Design review of a minibinder against an Actinomycetes methyltransferase

The target was a class I SAM-dependent methyltransferase from Actinomycetes, or possibly one domain of it, with this sequence: MSANARLLDYGCGYGRVMAELSDHGFSDVSGVDLSPTLIERGRELRSDLRFSVLESPPDLTDASATFDVVLLFAVLTCIPDNDAQQALVAELNRVLAPGGLLYVSDLVLQDDERNRDRYAAHAQQFGTPYGVFLTDDGAVCRHHDIAHLRALLADFDLVEEHKIEVATMNGHRSEAVQLLGRKRY

The site was a broad surface of largely hydrophobic strands, bordered by helices and loops bearing several charged residues. The starting design was a 65-residue minibinder: MFYNYEKIYKKYKKKIEKQDPKSAKKQVNQILLHAAKYLGIGDLEEAEKLVKASKNFPPFFFVPD

Co-folded model of the target and the binder:
Amino acid sequence: MSANARLLDYGCGYGRVMAELSDHGFSDVSGVDLSPTLIERGRELRSDLRFSVLESPPDLTDASATFDVVLLFAVLTCIPDNDAQQALVAELNRVLAPGGLLYVSDLVLQDDERNRDRYAAHAQQFGTPYGVFLTDDGAVCRHHDIAHLRALLADFDLVEEHKIEVATMNGHRSEAVQLLGRKRY
Amino acid sequence: MFYNYEKIYKKYKKKIEKQDPKSAKKQVNQILLHAAKYLGIGDLEEAEKLVKASKNFPPFFFVPD
């Protein structure tokens, strides 16, 4: 399939999704990530792909209305603060063309005792939003109330919402959601 | 406020990079479907077939849990 859409993978890591998009015939794929290490790895694996290091998140250097599709896959979980998440979604709205798609996929609150205990403990200890926690590997992550994710996309027309199961970097299986927002005119 | 997972990536790098490439294909098949459906880009019927064929593969999220 050949496609003309201008795509941004925000939080692209080493570019595994970008590579697959390019191999399916998308000719205009850009990726940004805050990790210079992951960007360098992505360039080693696929020197034909367009990678950039995100210098001052959430800010992009791209002009308004540059992209037709923006992917936000597993990025919100890296951003515990509500205002920082809101600022990010506002920046993505800016760089999307009218009628363009924001494709969000991220983790939701899990219903098992281990997760409930760590959500409660972190909120009690640090006053962070419920769903923020510290992993055994020392990473700070956030799982989201679905209502919160919908509210983040309030400026979009929400056209798809799907629950999915995902596998994570350190081997857990977790419930996630896919949300597809369409930028208004 | 934006957390960086480089240390976790380095710890699991071999497993991550060997992860079933089918997870990336599943995510991209969904993107193809939605680009066809909402933007008129590509072939909707072909994209629906690809999504159906990949339904048993969980997406891989590049984050710890």

The binder's long helix ran past target residues Y14, R16 and E20 to a hydrophobic patch around L21, F73 and Y103. Its N-terminal loop lay against the target's C78, and its C-terminal loop formed backbone hydrogen bonds with the target's A167 and M169. Nothing was measured in the laboratory, and all structures and outcomes here were computed. Each round altered the best design so far and was judged against it.

Round 1 tried Q30L+P64K, which was predicted to bind far worse. In the binder's helix, Q30 had rested against target Y103, while P64 in the C-terminal loop had met target A139 and C141. The variant could not be placed reliably on the target. Exchanging a rigid proline for a flexible, charged lysine may have unsettled the loop, but the effects of the two changes could not be separated.

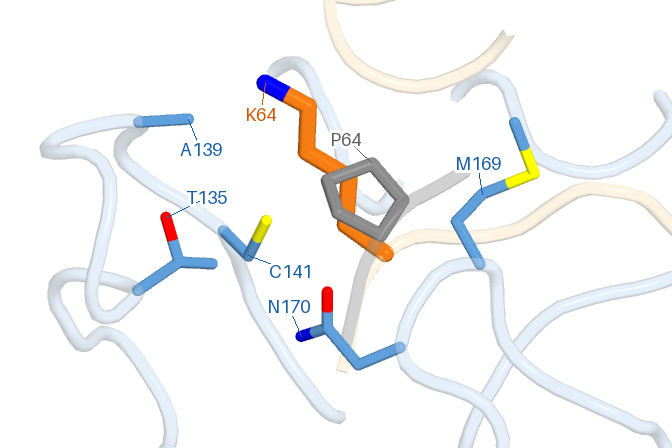
P64K near target A139, C141 and N170, with the old side chain in gray, the new one in orange and target residues in blue. Here and below, any dashes link polar atoms that lie close in one sampled model; the description keeps to bonds found in a majority of the models.

In round 2, F2M+P64K was inferior by the score. The binder's F2 had nestled among target P57, P58, I79 and L88, whereas methionine only grazed V75 and C78. K64 left the target's A139 and C141 for N170. Both ends of the binder thus gave up hydrophobic contacts, and either loss could have mattered.

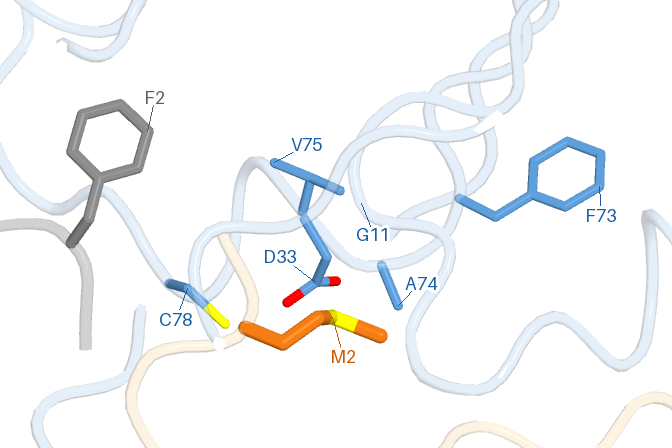
F2M near target V75 and C78, with the old binder laid onto the new pose.

Y9M+F60L, in round 3, was expected to reduce affinity sharply. The binder's helical Y9 had lain against target Y14 and L38, and its loop residue F60 against R16, A167, T168 and M169. Both broad aromatic rings were removed, which may have cost packing, though the variant yielded no trustworthy complex in which to check this.

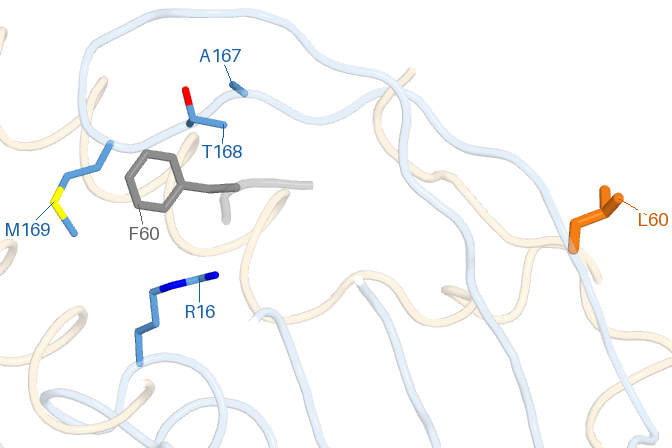
F60L beside target R16, A167, T168 and M169, with the variant laid onto the earlier design's pose.

Round 4 introduced Y12D+L39M and was predicted to impair binding severely. On the binder's helix, Y12 had hydrogen-bonded to target D137 and touched M169 and N170, while L39 had met L101. The new binding arrangement was too uncertain to read. An aspartate near the target's acidic D137 could have been repelled, but the methionine could not be cleared of blame.

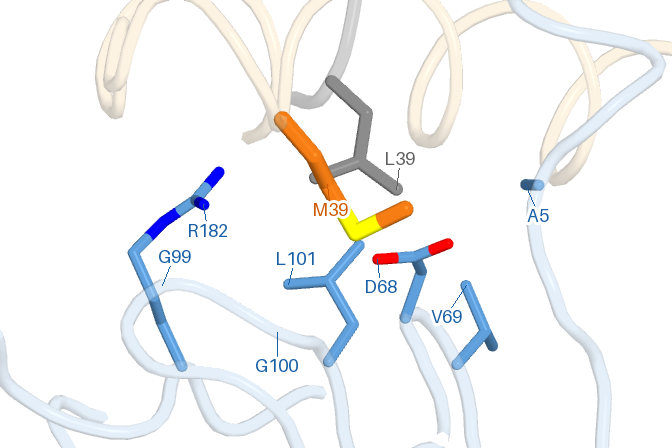
L39M among target A5, V69, L101 and R182.

With K25R+P59L, the design in round 5 was predicted to bind better. The helix's R25 preserved the salt bridge that lysine had made with target E20. In the loop, L59 reached target I164 where proline had touched V166, and the backbone hydrogen bond to A167 survived. Leucine's larger nonpolar side chain plausibly suited this strand, although its contribution was not isolated. Both changes were carried forward.

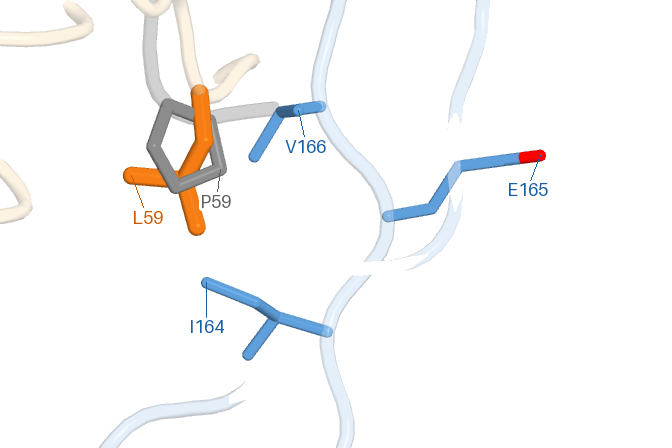
P59L alongside target I164, E165 and V166.

Round 6, E17T+P21H, left predicted binding about the same. Threonine lost the binder E17's salt bridge to target R41 and its contact with Y14, while H21, like the proline before it, merely brushed target E20. The binder's R25 gained a hydrogen bond to target H24, so the lost bridge may have been either compensated or dispensable. The pair was not kept.

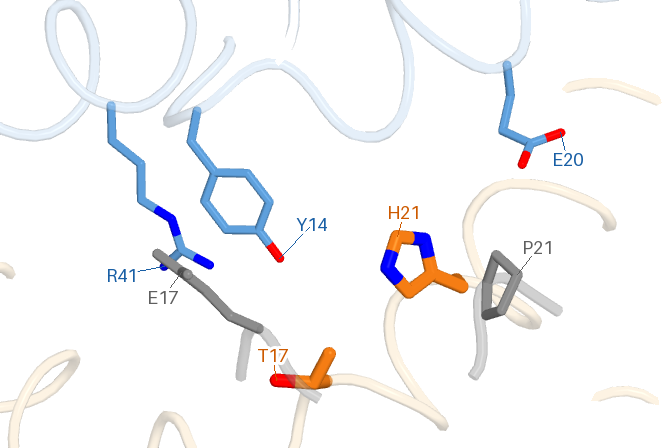
E17T+P21H with target Y14, E20 and R41.

M1W+L39E was far inferior by the score in round 7. The binder's first residue, previously in slight contact, settled against target P57 and I79, and E39 added a salt bridge to target R182 while staying on L101. However, the binder's I31 lost target L21, its Y38 lost L101, and its K37 lost the bridge to E160. A charge at this hydrophobic spot may have disturbed the helix's fit.

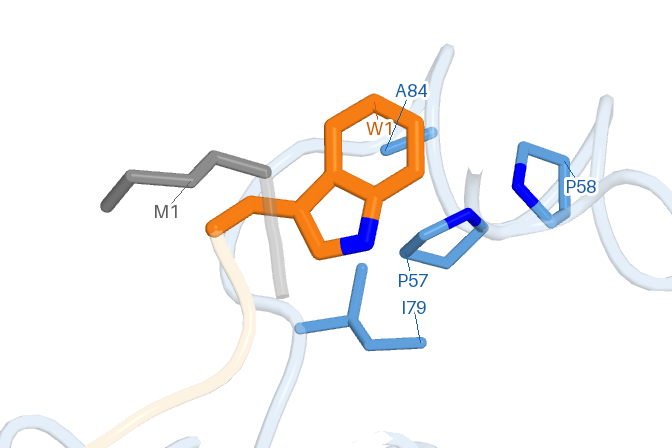
M1W near target P57, P58, I79 and A84.

Round 8 made L59A+V63I, which was expected to reduce affinity. In the binder's C-terminal loop, A59 touched target V166 in place of I164, and I63 added target L107 and T168 to valine's contacts with A74 and T77. Both kept their backbone hydrogen bonds. The cost could have come from too little side chain at 59 or from crowding at 63.

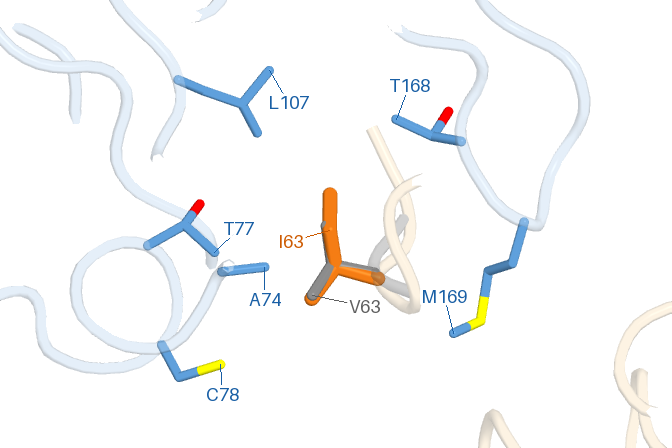
V63I among target A74, T77, L107 and T168.

In round 9, K13Q+P58I was predicted to improve binding. The helix's K13 had held a positive charge close to target R41, and neutral glutamine, which scarcely touched that arginine, presumably relieved the repulsion. In the loop, I58 met target R173 where proline had no lasting partner. Either could have helped, and both became part of the best design so far.

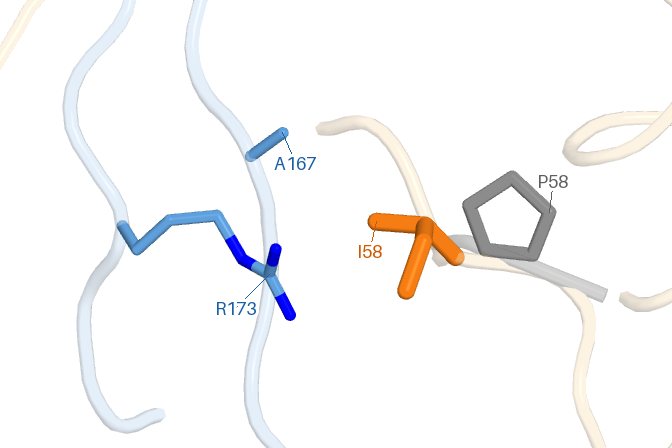
P58I beside target A167 and R173.

D20G+H34Y followed in round 10 and was superior by the score. On the binder's helix, Y34 retained histidine's contacts with target Y103 and L180 and extended to E160. Glycine gave up D20's salt bridge to target R16 and hydrogen bond to Y14. The larger ring may have outweighed those losses, or the polar contacts may have been worth little after the cost of shedding water. Both changes were kept.

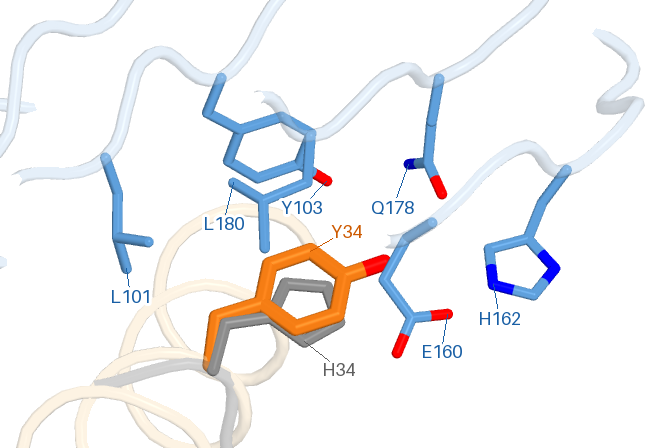
H34Y against target Y103, E160 and L180.

Round 11 tested I16V+A24H, and the variant was predicted to bind much worse. The binder's V16 still touched target Y14 and M169. Its A24 had fitted against target R16, V17 and E20, but histidine retained only R16, to which it hydrogen-bonded. This suggested that the helix passed too close to the target there to accept a ring.

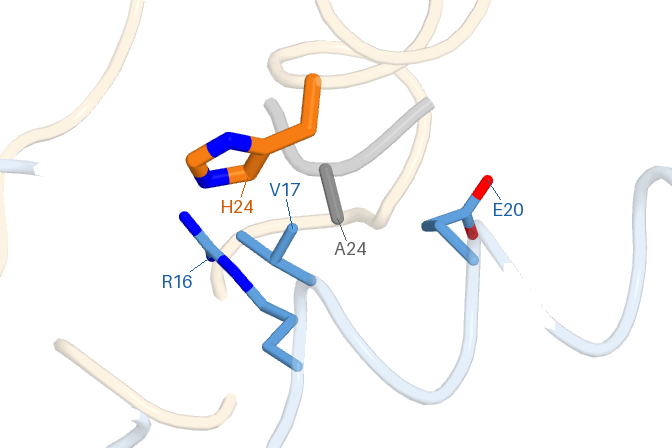
A24H facing target R16, V17 and E20.

The changes in round 12, V28I+F61Y, were predicted to impair binding. The helix's I28 kept valine's partners, target E20, L21 and H24. The loop's Y61 stayed in the pocket lined by target A74, L107, V166 and A176, adding hydrogen bonds to S105 and the backbone of D106, but it lost its backbone bond to M169. Accommodating the hydroxyl may have shifted the loop unfavorably.

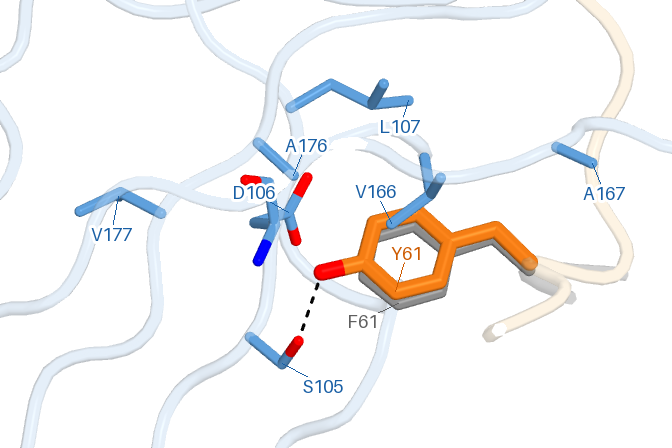
F61Y among target S105, D106, L107, V166 and A176.

In round 13, A24N+Y38K was expected to reduce affinity greatly. Like histidine, asparagine at binder position 24 hydrogen-bonded to target R16 and lost V17 and E20. Farther along the helix, K38 formed a salt bridge with target E160 and stayed on L101 and L180, but lost tyrosine's packing and hydrogen bond with V159. The new polar contacts apparently did not repay the lost fit.

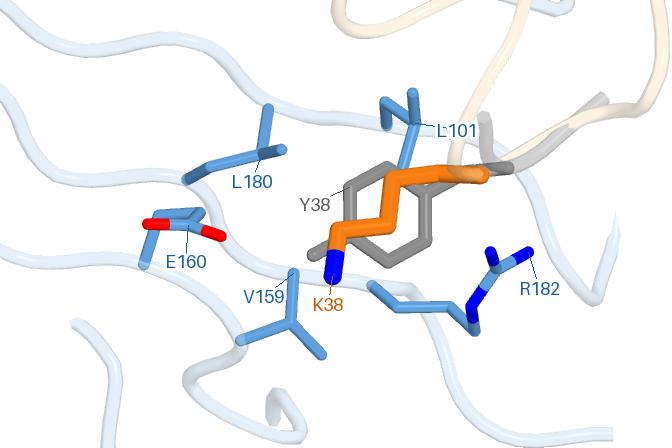
Y38K near target L101, V159, E160 and L180.

Round 14 brought I31W+Y34E, which was far inferior by the score. The binder's I31 had sat among target L21, L71, F73 and Y103. Tryptophan, probably too large for that space, kept only Y103 and moved toward F26 and V69. The binder's E34 hydrogen-bonded to target H162 but lost L180 and put a negative charge beside E160, so each change had a plausible cost.

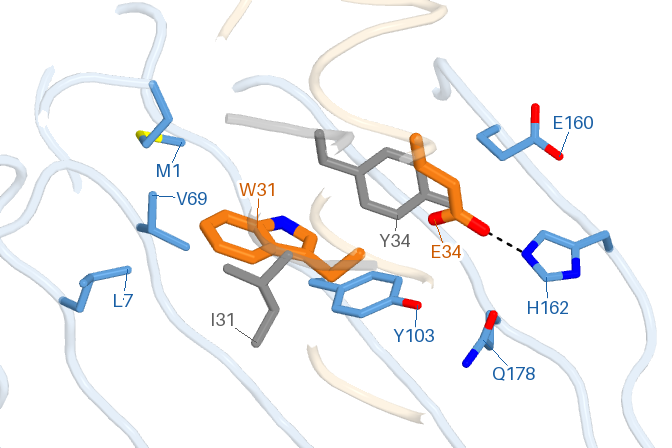
I31W+Y34E with target V69, Y103, E160 and H162.

Y12F+F62L made little difference to predicted binding in round 15. The helix's F12 kept target N170 but lost M169, while the loop's L62 exchanged target R16 for Y14 and M169. The binder's F60 gained contacts as its N-terminal loop lost some, perhaps evening things out. These conservative changes seemed tolerable together but were not adopted.

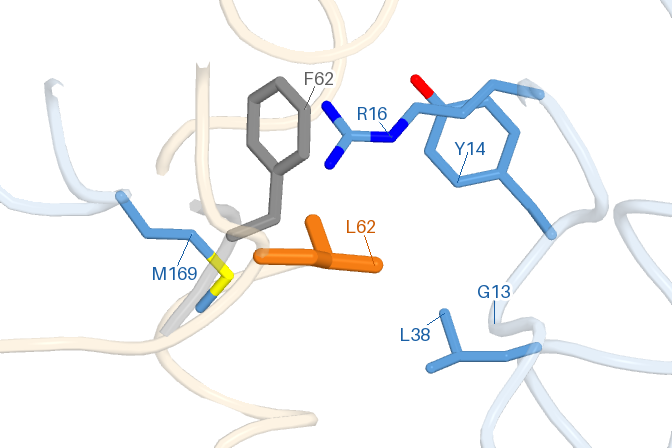
F62L near target Y14, R16 and M169.

In round 16, E17Y+P64F was predicted to bind worse. The binder's Y17 replaced the salt bridge to target R41 with a hydrogen bond and packing. F64 left target A139 and spread over T135, C141, M169 and N170, while the binder's Y5, I8 and Y9 each lost a contact. The bulky ring may have gained its place at their expense.

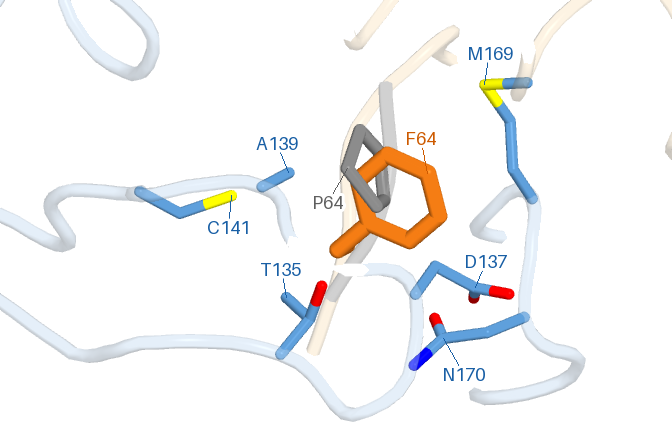
P64F among target T135, A139, C141, M169 and N170.

Round 17 combined A24W+V63F and was predicted to impair binding markedly. The binder's W24 touched target R16 and V17 but no longer E20. F63 moved off target A74 toward C78 and C141, and the binder's Y5 lost its hydrogen bonds to the backbone of target T77 and V140. Crowding at either enlarged position was a likely cause.

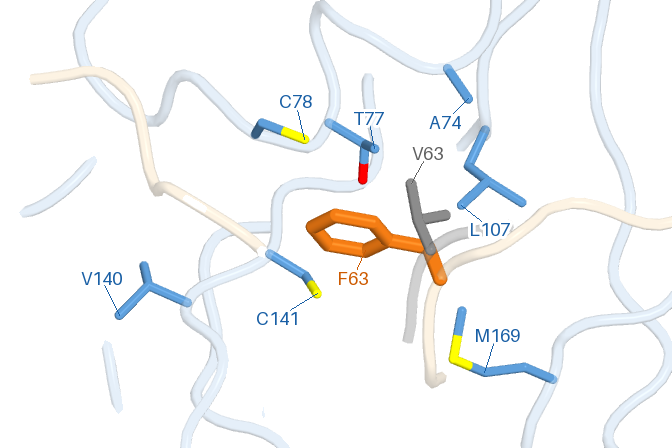
V63F near target A74, T77, C78 and C141.

Y12I+I16L, in round 18, was inferior by the score. On the binder's helix, I12 held target M169 but lost N170, and L16 held Y14 but lost M169. The N-terminal loop also lost its backbone hydrogen bond to target C78. Since both replacements were hydrophobic, side-chain shape appeared to matter along this face.

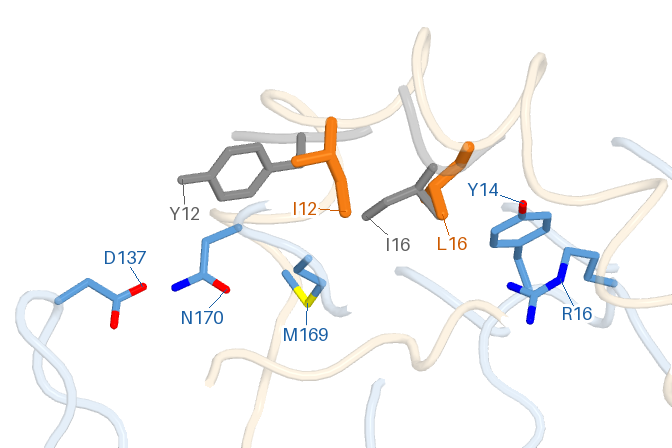
Y12I+I16L with target Y14, M169 and N170.

The best design overall came from round 10 and carried K13Q+D20G+K25R+H34Y+P58I+P59L. It was predicted to bind far better than the start, through a confidently modelled interface. Its sequence was: MFYNYEKIYKKYQKKIEKQGPKSARKQVNQILLYAAKYLGIGDLEEAEKLVKASKNFILFFFVPD

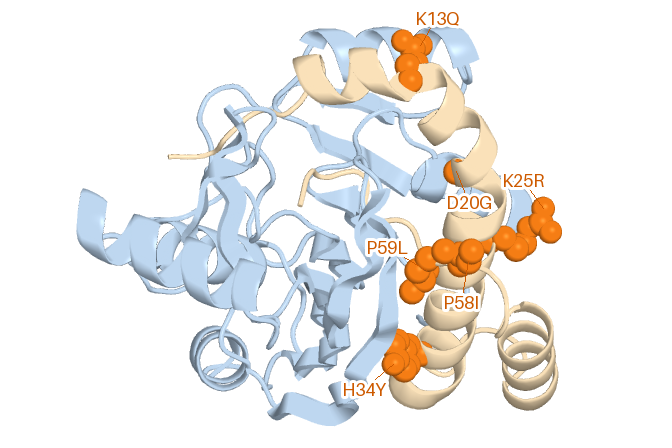
The whole final complex, with the target in pale blue, the binder in pale orange and the side chains that differ from the start as orange spheres.

The predictions favored a binder whose helix fitted the target closely, although changes always came in pairs and single-position preferences remained inferences. The binder's I31 suited the target's patch of L21, L71, F73 and Y103, with tyrosines at 34 and 38 covering target E160 and L180 and leucine at 39 against L101. Binder position 24 appeared to need a small residue, since every variant that replaced its alanine with something larger fared far worse. An aromatic ring at 12, isoleucine at 16, a neutral residue at 13 near target R41 and a positive one at 25 opposite target E20 completed the favored helix.

In the binder's loops, the predictions favored keeping F2 in its hydrophobic niche, Y5 bonded to the target backbone, and residues 59, 61 and 63 paired with the backbone of target A167 and M169. The preferred side chains were isoleucine at 58, leucine at 59, phenylalanine at 61, compact valine at 63 and proline at 64. The predictions argued against added bulk at binder positions 24, 31, 63 and 64, against acids at 12, 34 and 39, and against trading a close hydrophobic fit for an extra hydrogen bond or salt bridge.